# Reading a minibinder interface on the copper chaperone PCu(A)C

The binder covers a surface of PCu(A)C, a copper chaperone from a Gemmatimonadota bacterium, made mostly of loops, with a helix and a few strand residues alongside. Aromatic rings, prolines, a glycine-rich stretch and several charges lie within its reach. No measured data enter this account; structures and outcomes alike are computed.

Target sequence: MRRVLLALGLAAACTGSDPLLERVRSAEVTIGDLDVARAYALPPFTDAPMPLYLTVTNRGATADTLVAVRGGEGFPAPMMHGSGMGMLDALPVPAGGALRLEPGALHLMFDPPLPPVARGDSIAVTLTFRRAGSVTIWAPVIGYDEVDAVREE

Starting binder, 84 residues: VKFTFEFAERIFKKYLGKLNKKVVELIRKYTKKLGFDDEEADRLIRRMKAELKEEGASFAEIEVAVNVLQYGAWLKLREAAERQ

Co-folded model of the target and the binder:
């Protein structure tokens, strides 16, 4: 009992002291057989593009395809990219598999000009899948020093 | 704005503070290789990421390196478009 209480106290101080990471961990929406989870963005460098990452898991027996992406109010539509600046028109979501957006790999990119973006903001992204339809997820903007905690999970 | 490593170094100190010296060396190496072609930038960023992983770079360090090169590539592609 006392060791559990001390561990819960330490865990609350270690994990509960960063509500922003909890927002990333709990950022999840479902549409059809697809689960869209772990969305986050990084603050852009001055007048630079802003990256956004997420994972789409397909638990169904039929492949789907991410065919369009839209931004929220005041934001441009983000582009689907390969590792750098190569634009892509669509991203496959394999049956029983996943589409993983990661730094230096497939990602979403918002080109400037952008409204001001700071750590703690939320970025809306509406994903349109060929089969499942459209769903919106809110990506927390995290700091670069928080990337290790997000990615290690 | 001309994209140099000195410019990039100033910018990502703002975001991360201290970087591992091997990470900085790789960013400098790949910054020099950036040109005006988006397929080349994709290949360079993938190669840099692979080398960073081999050196044991953290996810945060890889993210900074990727963002620096993506910003540099974005600036160079805009420069090329303006020339036309």
């Amino acid at each position: 009992m006392r060791r559990v209480l001390l561990a819960l106290g330490l865990a609350a101080a270690c994990t509960g002291s960063d509500p922003l990471l909890e927002r990333v961990r709990s950022a999840e929406v479902t549409i059809g057989d697809l689960d869209v989870a772990r969305a986050y963005a990084l603050p852009p460098f001055t007048d630079a593009p802003m990256p956004l990452y997420l994972t789409v898991t397909n638990r169904g027996a039929t492949a789907d395809t991410l065919v369009a992406v839209r931004g929220g109010e005041g934001f441009p539509a983000p582009m689907m990219h390969g590792s750098g600046m190569g634009m892509l028109d669509a991203l496959p979501v394999p049956a029983g598999g996943a589409l993983r957006l990661e730094p230096g790999a497939l990602h979403l990119m918002f080109d400037p000009p952008l409204p001001p973006v700071a750590r703690g903001d939320s970025i809306a992204v509406t994903l349109t899948f060929r089969r499942a339809g459209s769903v919106t997820i809110w990506a927390p903007v995290i700091g670069y020093d928080e990337v290790d905690a997000v990615r290690e999970e | 704005v001309k994209f140099t490593f000195e410019f990039a170094e100033r910018i990502f100190k703002k975001y991360l503070g201290k970087l591992n010296k091997k990470v900085v060396e790789l960013i400098r190496k790949y910054t020099k290789k950036l040109g005006f072609d988006d397929e080349e930038a994709d290949r360079l960023i993938r190669r840099m990421k692979a080398e960073l992983k081999e050196e044991g770079a953290s996810f945060a360090e890889i993210e900074v390196a990727v963002n620096v090169l993506q910003y540099g590539a974005w600036l160079k592609l805009r420069e090329a478009a303006e020339r036309q």

Each round adds mutations to the reference, meaning the best design so far. Target residues are always labelled as such; all others belong to the binder.

## The target's helix and neighbouring loops

Round 1. Is Y15E+D38E+E63N harmful or helpful?

Result: Very harmful, by prediction, and no reliable pose emerges. In the reference, Y15 on helix 1 lies against target F45 and Y144, and D38 on helix 3 touches target M85. E63 on helix 4 reaches among target L42, P103, Y144 and V147 to hydrogen-bond with target Y53. Asparagine may be too short for that, and losing the Y15 ring could add to the cost.

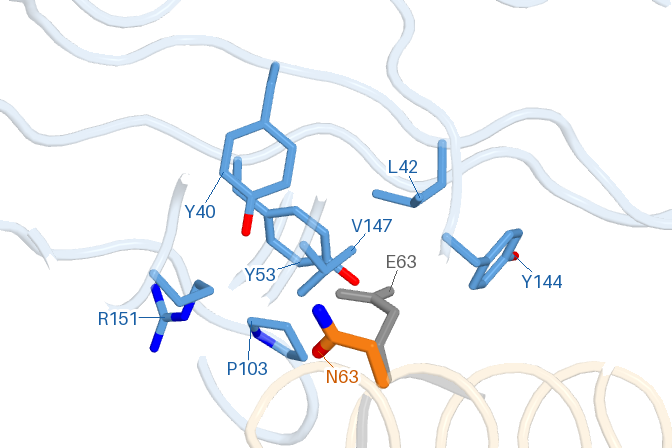
E63N overlaid on the earlier pose near target Y53 and Y144, with the old side chain gray, the new one orange and target residues blue. Throughout, dashed lines are the polar contacts of just the one model drawn; the description keeps to bonds found in a majority of the models.

Round 2. Would D38E+R46E+F59D make the binder better?

Result: Probably not; predicted binding is far worse. F59 on helix 4 rests against target D148, R151 and E152. Aspartate gains a salt bridge to target R151 but sits near the like charge of target D148; repulsion and the missing ring may outweigh that bridge. On helix 3, E38 still touches target M85, and E46 hydrogen-bonds to target S83.

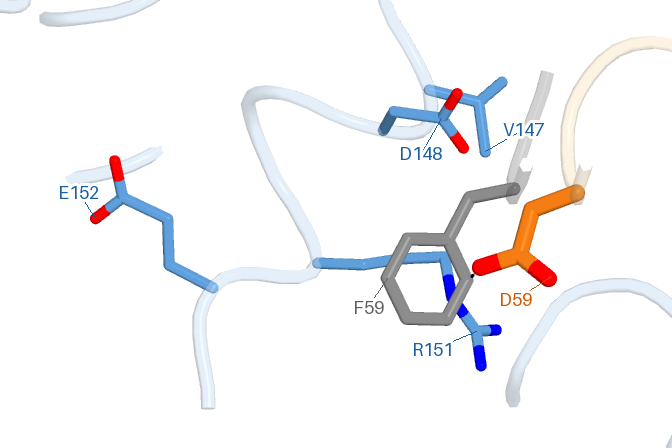
F59D beside target D148, R151 and E152.

Round 3. Rank L16M+Q70L+W74N against the reference: which binds more strongly?

Result: The reference, by a wide predicted margin; the variant cannot be placed reliably. L16 originally touches target Y144. On helix 4, leucine cannot reproduce Q70's hydrogen bonds to target H107 and the target S83 backbone, while asparagine offers much less surface than W74 spreads over target P49, M85 and P112. Either loss could matter.

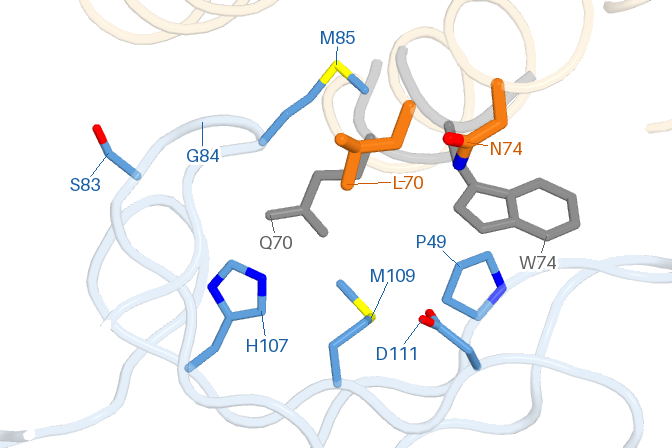
Q70L+W74N among target P49, S83, M85 and H107.

Round 4. Is F7Y+D38E+I45V+N67D a gain or a loss for binding?

Result: A predicted gain, and all four mutations enter the reference. D67 on helix 4 keeps the hydrogen bond to target Y144 and now leans on that residue instead of target F45. V45 on helix 3 retains target S83 and adds target G104. E38 stays against target M85, and position 7 has no lasting contact either way. A closer fit at 45 or 67 is plausible, though neither is isolated.

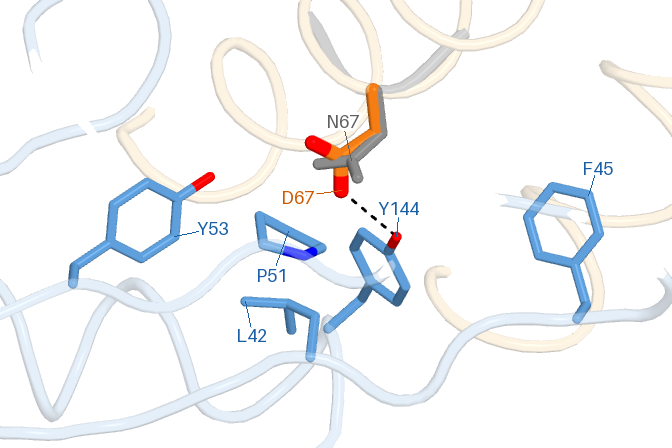
N67D near target F45, Y53 and Y144.

Round 5. Which describes L16Y+R46S+F59E+L77I: a stronger binder than the reference, or a weaker one?

Result: A far weaker one, as modelled, with an uncertain pose. Glutamate replaces the F59 ring beside target D148 and E152, possibly repeating the charge problem of round 2. The other mutations may disturb L16's contact with target Y144, R46's hydrogen bond to target S83 and L77's contact with target M85.

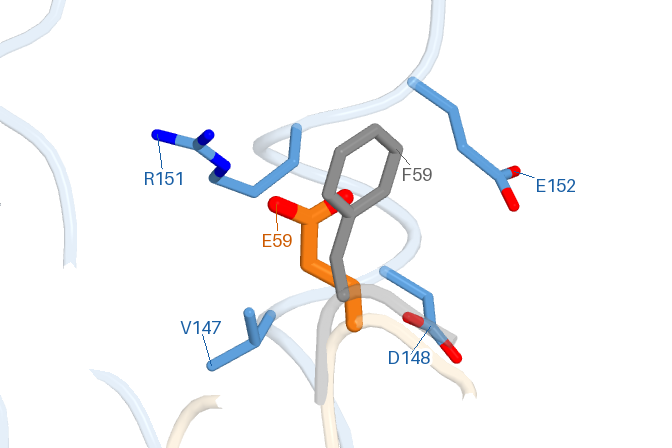
F59E overlaid on the earlier pose beside target D148, R151 and E152.

Round 6. Is D42Q+W74N+R78K harmful or helpful?

Result: Very harmful, the prediction suggests, leaving no dependable pose. D42 on helix 3 hydrogen-bonds to the backbone of target G84, M85 and G86, whereas R78 only grazes target D47. W74N again removes the broad ring covering target P49, M85 and P112, making it a recurring suspect.

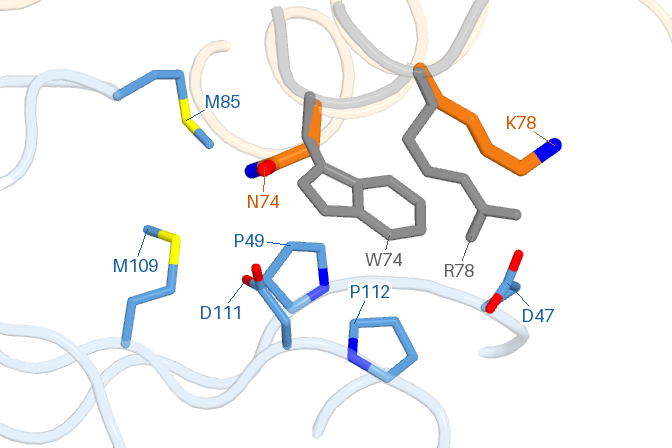
W74N+R78K overlaid on the earlier pose near target D47, P49, M85 and P112.

## Around target Y53 and Y144

Round 7. Would F59D+E63D+D67Y improve the binder?

Result: Probably not; it is computed to be far worse, and its placement is unresolved. D63 keeps the charge of E63 but is a carbon shorter, so it may fall short of target Y53. The F59 ring also disappears from target R151 and E152, and a bulky tyrosine replaces the aspartate bonded to target Y144.

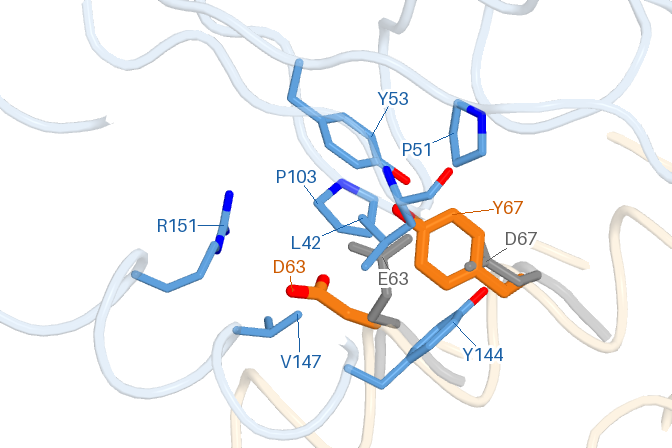
E63D+D67Y overlaid on the earlier pose near target Y53, P103 and Y144.

Round 8. Rank I11L+V45I+D67N+V68I against the reference: which holds the target more strongly?

Result: The reference is predicted to. Positions 45 and 67 return to their starting residues: I45 loses target S83 and only brushes target G104, while N67 keeps its hydrogen bond to target Y144 without the close packing. On helix 1, L11 scarcely reaches target F45, which I11 touches steadily. Position 68 has no persistent contact before or after. Several looser fits may add up.

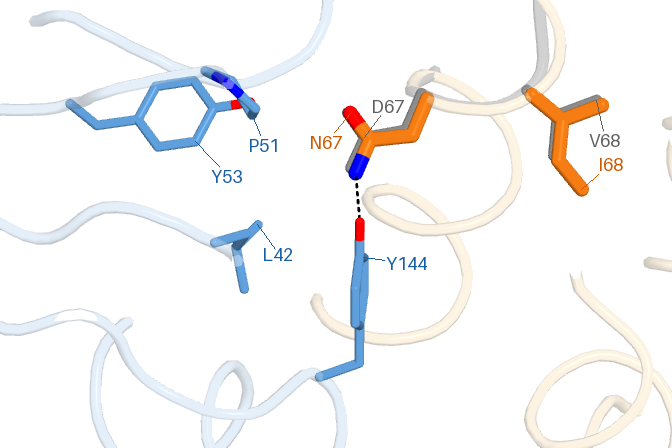
D67N+V68I with target L42, P51, Y53 and Y144.

Round 9. Would you call E38D+A60E+D67N+L77A a gain or a loss?

Result: Seemingly a large loss in predicted binding, with no trustworthy pose. The A60 backbone hydrogen-bonds to target D148, so glutamate here probably brings like charges together. E38D and L77A both shorten side chains that touch target M85, and D67N removes the charge beside target Y144.

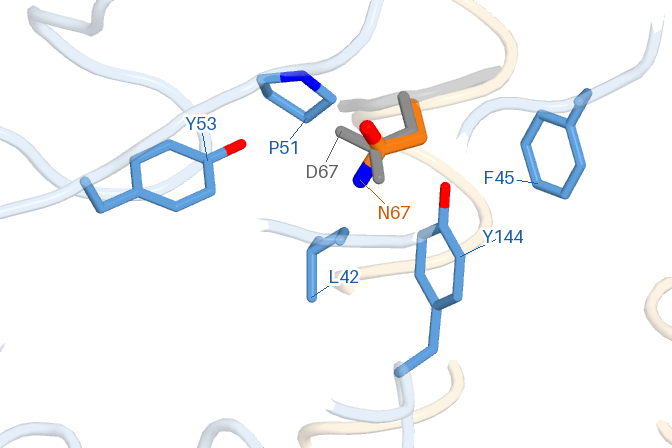
D67N near target F45, Y53 and Y144.

Round 10. Is E38F+K49I+E63Y better described as a stronger binder or a weaker one?

Result: A much weaker one is predicted, without a settled pose. K49 on helix 3 forms a salt bridge with target E102 and a hydrogen bond to the target P103 backbone; isoleucine's side chain can make neither. Tyrosine may overfill the space E63 occupies by target Y53. How F38 would meet target M85 is unclear.

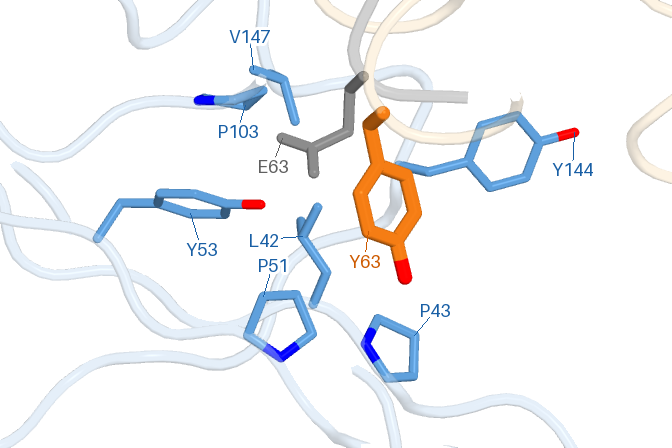
E63Y among target L42, Y53, P103 and Y144.

Round 11. Does F12N+E63Q+D67K+A73V harm or help?

Result: It harms greatly, by prediction, and the binder finds no clear position. Glutamine keeps the length of E63 but alters its hydrogen bonding near target Y53, while lysine lengthens and reverses the charge beside target Y144. Both tyrosines may prefer carboxylate partners. A73 only skims target M85, and F12 has no steady contact, though replacing it might disturb the binder's fold.

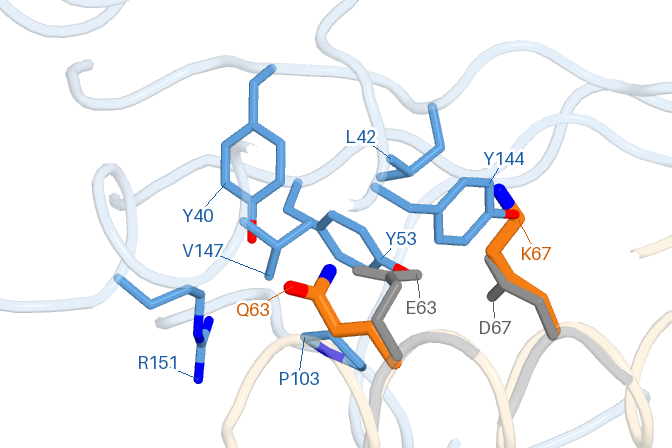
E63Q+D67K overlaid on the earlier pose near target Y53 and Y144.

## The target's glycine-rich loop and the interface edges

Round 12. Would L16I+V64L+Q70H make a better binder?

Result: Probably not; it looks far worse in the prediction. H70 touches target M85 and M109 but lacks Q70's hydrogen bond to the target S83 backbone, and D42 and V45 also lose contacts on that loop. L64 adds target F45 to its contact with target Y144, while I16 loses hold of that tyrosine. The new packing apparently fails to compensate.

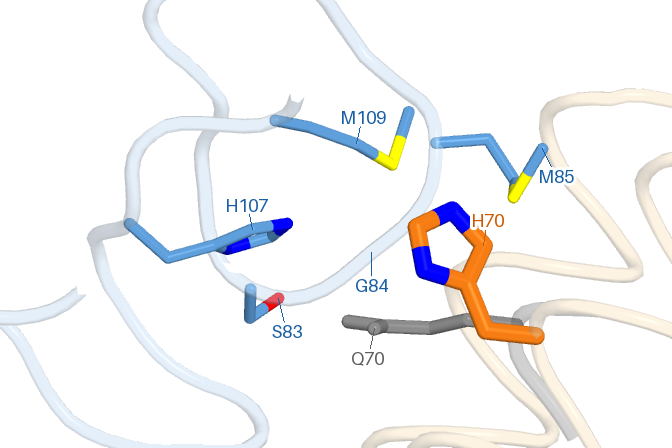
Q70H beside target S83, M85 and M109.

Round 13. Rank Y7W+K49M+F59L+A73G against the reference: which binds more tightly?

Result: The reference, by a large computed margin; the variant's pose is undetermined. Methionine lacks the charge K49 offers target E102, and leucine lacks the flat face F59 presents to target R151. Positions 7 and 73 have little or no target contact, although glycine could destabilize helix 4.

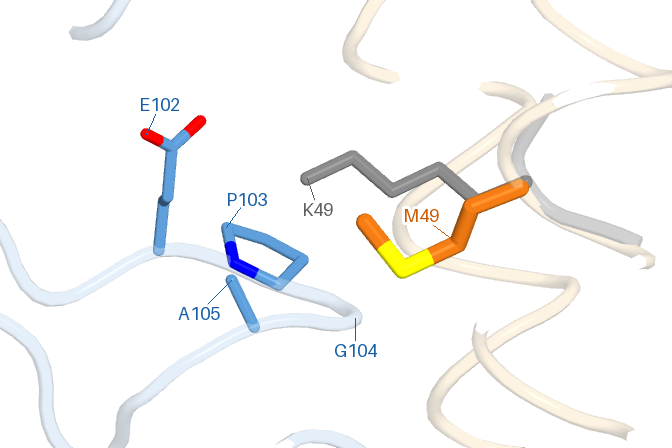
K49M overlaid on the earlier pose beside target E102, P103 and G104.

Round 14. Does F12W+L16N+R46S+W74K amount to a gain or a loss?

Result: A large predicted loss, with no credible placement. Asparagine puts a polar group where L16 meets target Y144, and serine may not reach target S83 as R46 does. Lysine at 74 could in principle pair with target D111, but probably cannot replace tryptophan's cover over target P49, M85 and P112. Existing contacts say little about F12W.

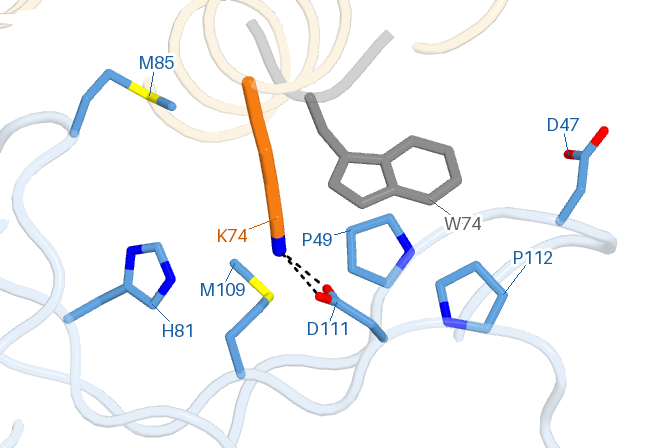
W74K near target P49, M85, D111 and P112.

Round 15. Which fits I11V+D67Q+Q70L+W74Y: stronger than the reference, or weaker?

Result: Far weaker, as computed, and its contacts cannot be read reliably. Leucine again removes the amide that bonds to target S83. Valine shortens the reach toward target F45, and glutamine changes the partner of target Y144. Keeping an aromatic ring at 74 is not enough in this company.

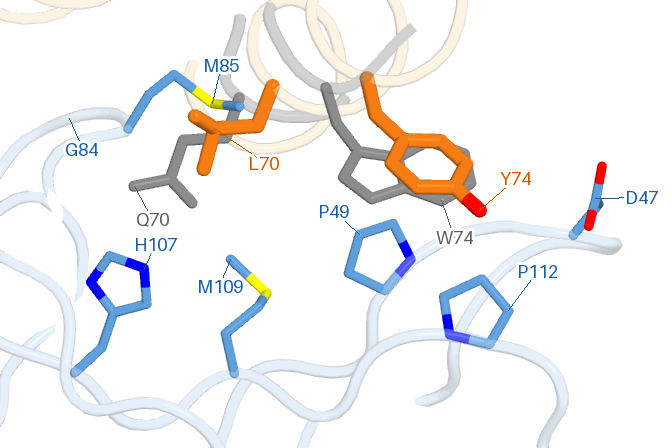
W74Y+Q70L among target P49, M85, H107 and M109.

Round 16. Is Y15A+S58D+F59Y+A60V harmful or helpful?

Result: Very harmful to predicted binding, with no convincing pose. Alanine strips away the ring lying against target F45 and Y144. The other mutations cluster at the start of helix 4, where the backbones of 59 and 60 bond to target D148. Aspartate at loop position 58 may repel that residue, and valine may crowd it.

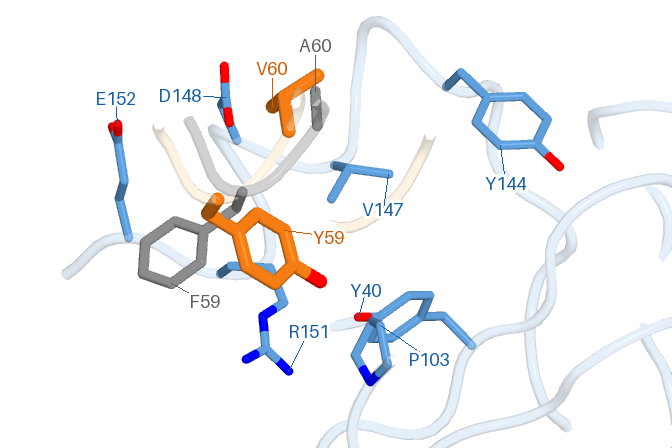
A60V+F59Y overlaid on the earlier pose near target Y144, D148 and R151.

Round 17. Would D42F+F59W+D67F+L77R make the binder better?

Result: Probably not; it is modelled as worse. W59 keeps the backbone bond to target D148 and reaches target P103. However, F67 trades the hydrogen bond to target Y144 for contact with target A48, and R77 leaves target M85. F42 lies against target G82 and S83 without D42's hydrogen bonds, and its bulk may explain why E38 and V45 lose their contacts.

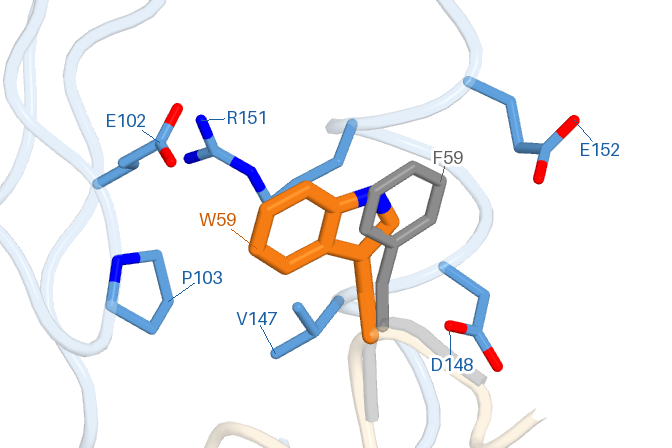
F59W beside target P103, D148 and R151.

Round 18. Rank V66I+D67W+W74V against the reference: which binds more strongly?

Result: The reference is expected to, by far; the variant has no well-defined pose. Isoleucine adds bulk where V66 meets target P103 and G104, and tryptophan replaces the small acceptor beside target Y144. Meanwhile, valine probably leaves much of target P49, M85 and P112 uncovered. Crowding and lost cover could both contribute.

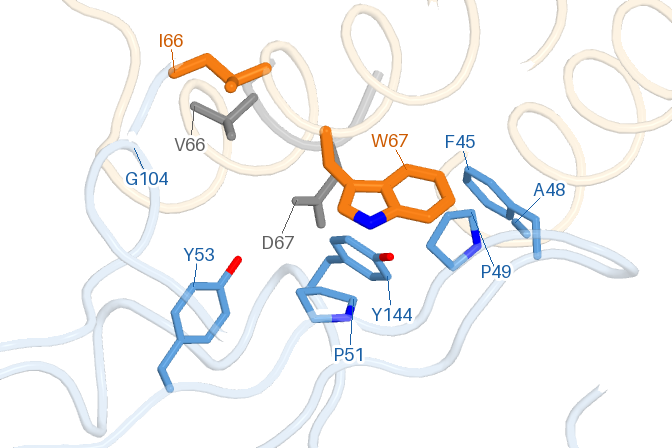
D67W+V66I among target F45, Y53, G104 and Y144.

Round 19. In your view, is A41S+D42A+V68I a gain or a loss?

Result: A predicted gain, and these mutations are carried forward. S41 on helix 3 newly touches target G84, and I68 reaches target F45. A42 rests on target S83 and gives up D42's hydrogen bonds, which therefore seem dispensable; perhaps they scarcely repay the cost of removing water from a carboxylate. W74 gains a hydrogen bond to target D111, Q70 meets target M85 and Y71 meets target P49, although E38, R46 and K49 give up contacts. No single mutation can take the credit.

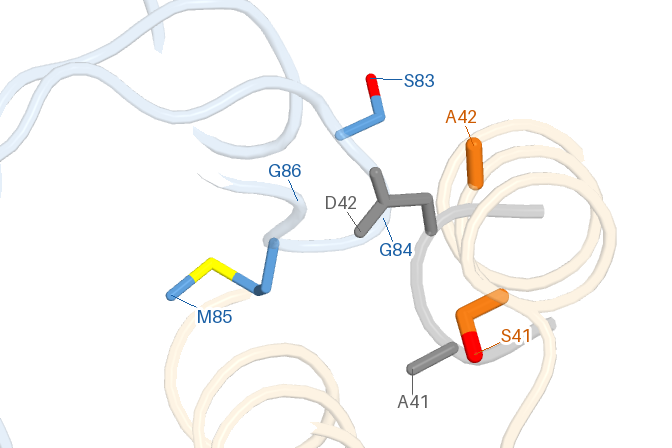
D42A+A41S beside target S83, G84, M85 and G86.

## The whole interface

The best design comes from round 19 and is predicted to bind far better than the start. It carries F7Y+D38E+A41S+D42A+I45V+N67D+V68I.

Final sequence: VKFTFEYAERIFKKYLGKLNKKVVELIRKYTKKLGFDEEESARLVRRMKAELKEEGASFAEIEVAVDILQYGAWLKLREAAERQ

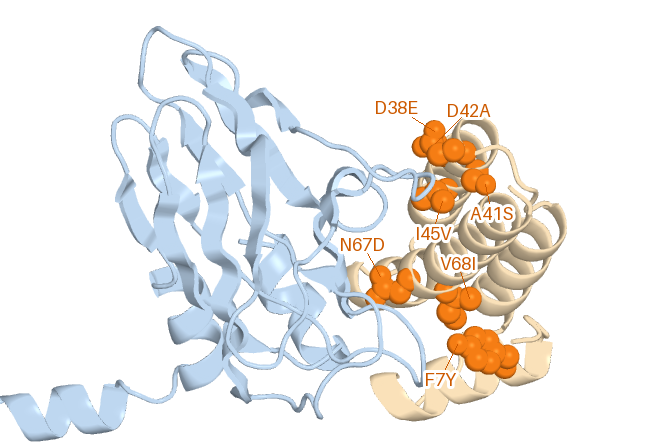
The final complex, with the target pale blue, the binder pale orange and side chains that differ from the start as orange spheres.

Because mutations always arrive in groups, the preferences of individual positions are inferences. The predictions favor an interface carried by helix 4. It starts with an aromatic F59 against the target's helix and a small A60 beside target D148. A long carboxylate at 63 reaches target Y53, and a short one at 67 meets target Y144. Q70 supplies an amide to the target S83 backbone, and W74 a broad ring over target P49, M85 and P112.

Around this core, they favor nonpolar or aromatic cover for target F45 and Y144 from I11, Y15, L16, V64 and I68, with L77 against target M85. Helix 3 fares best with compact residues at 41, 42 and 45 beside the target's glycine-rich loop, and lysine at 49 for the target P103 backbone.

The predictions disfavor combinations that put acids at 58 to 60, replace E63 or Q70, shrink Y15 or W74, make 49 nonpolar, or place a large side chain at 67.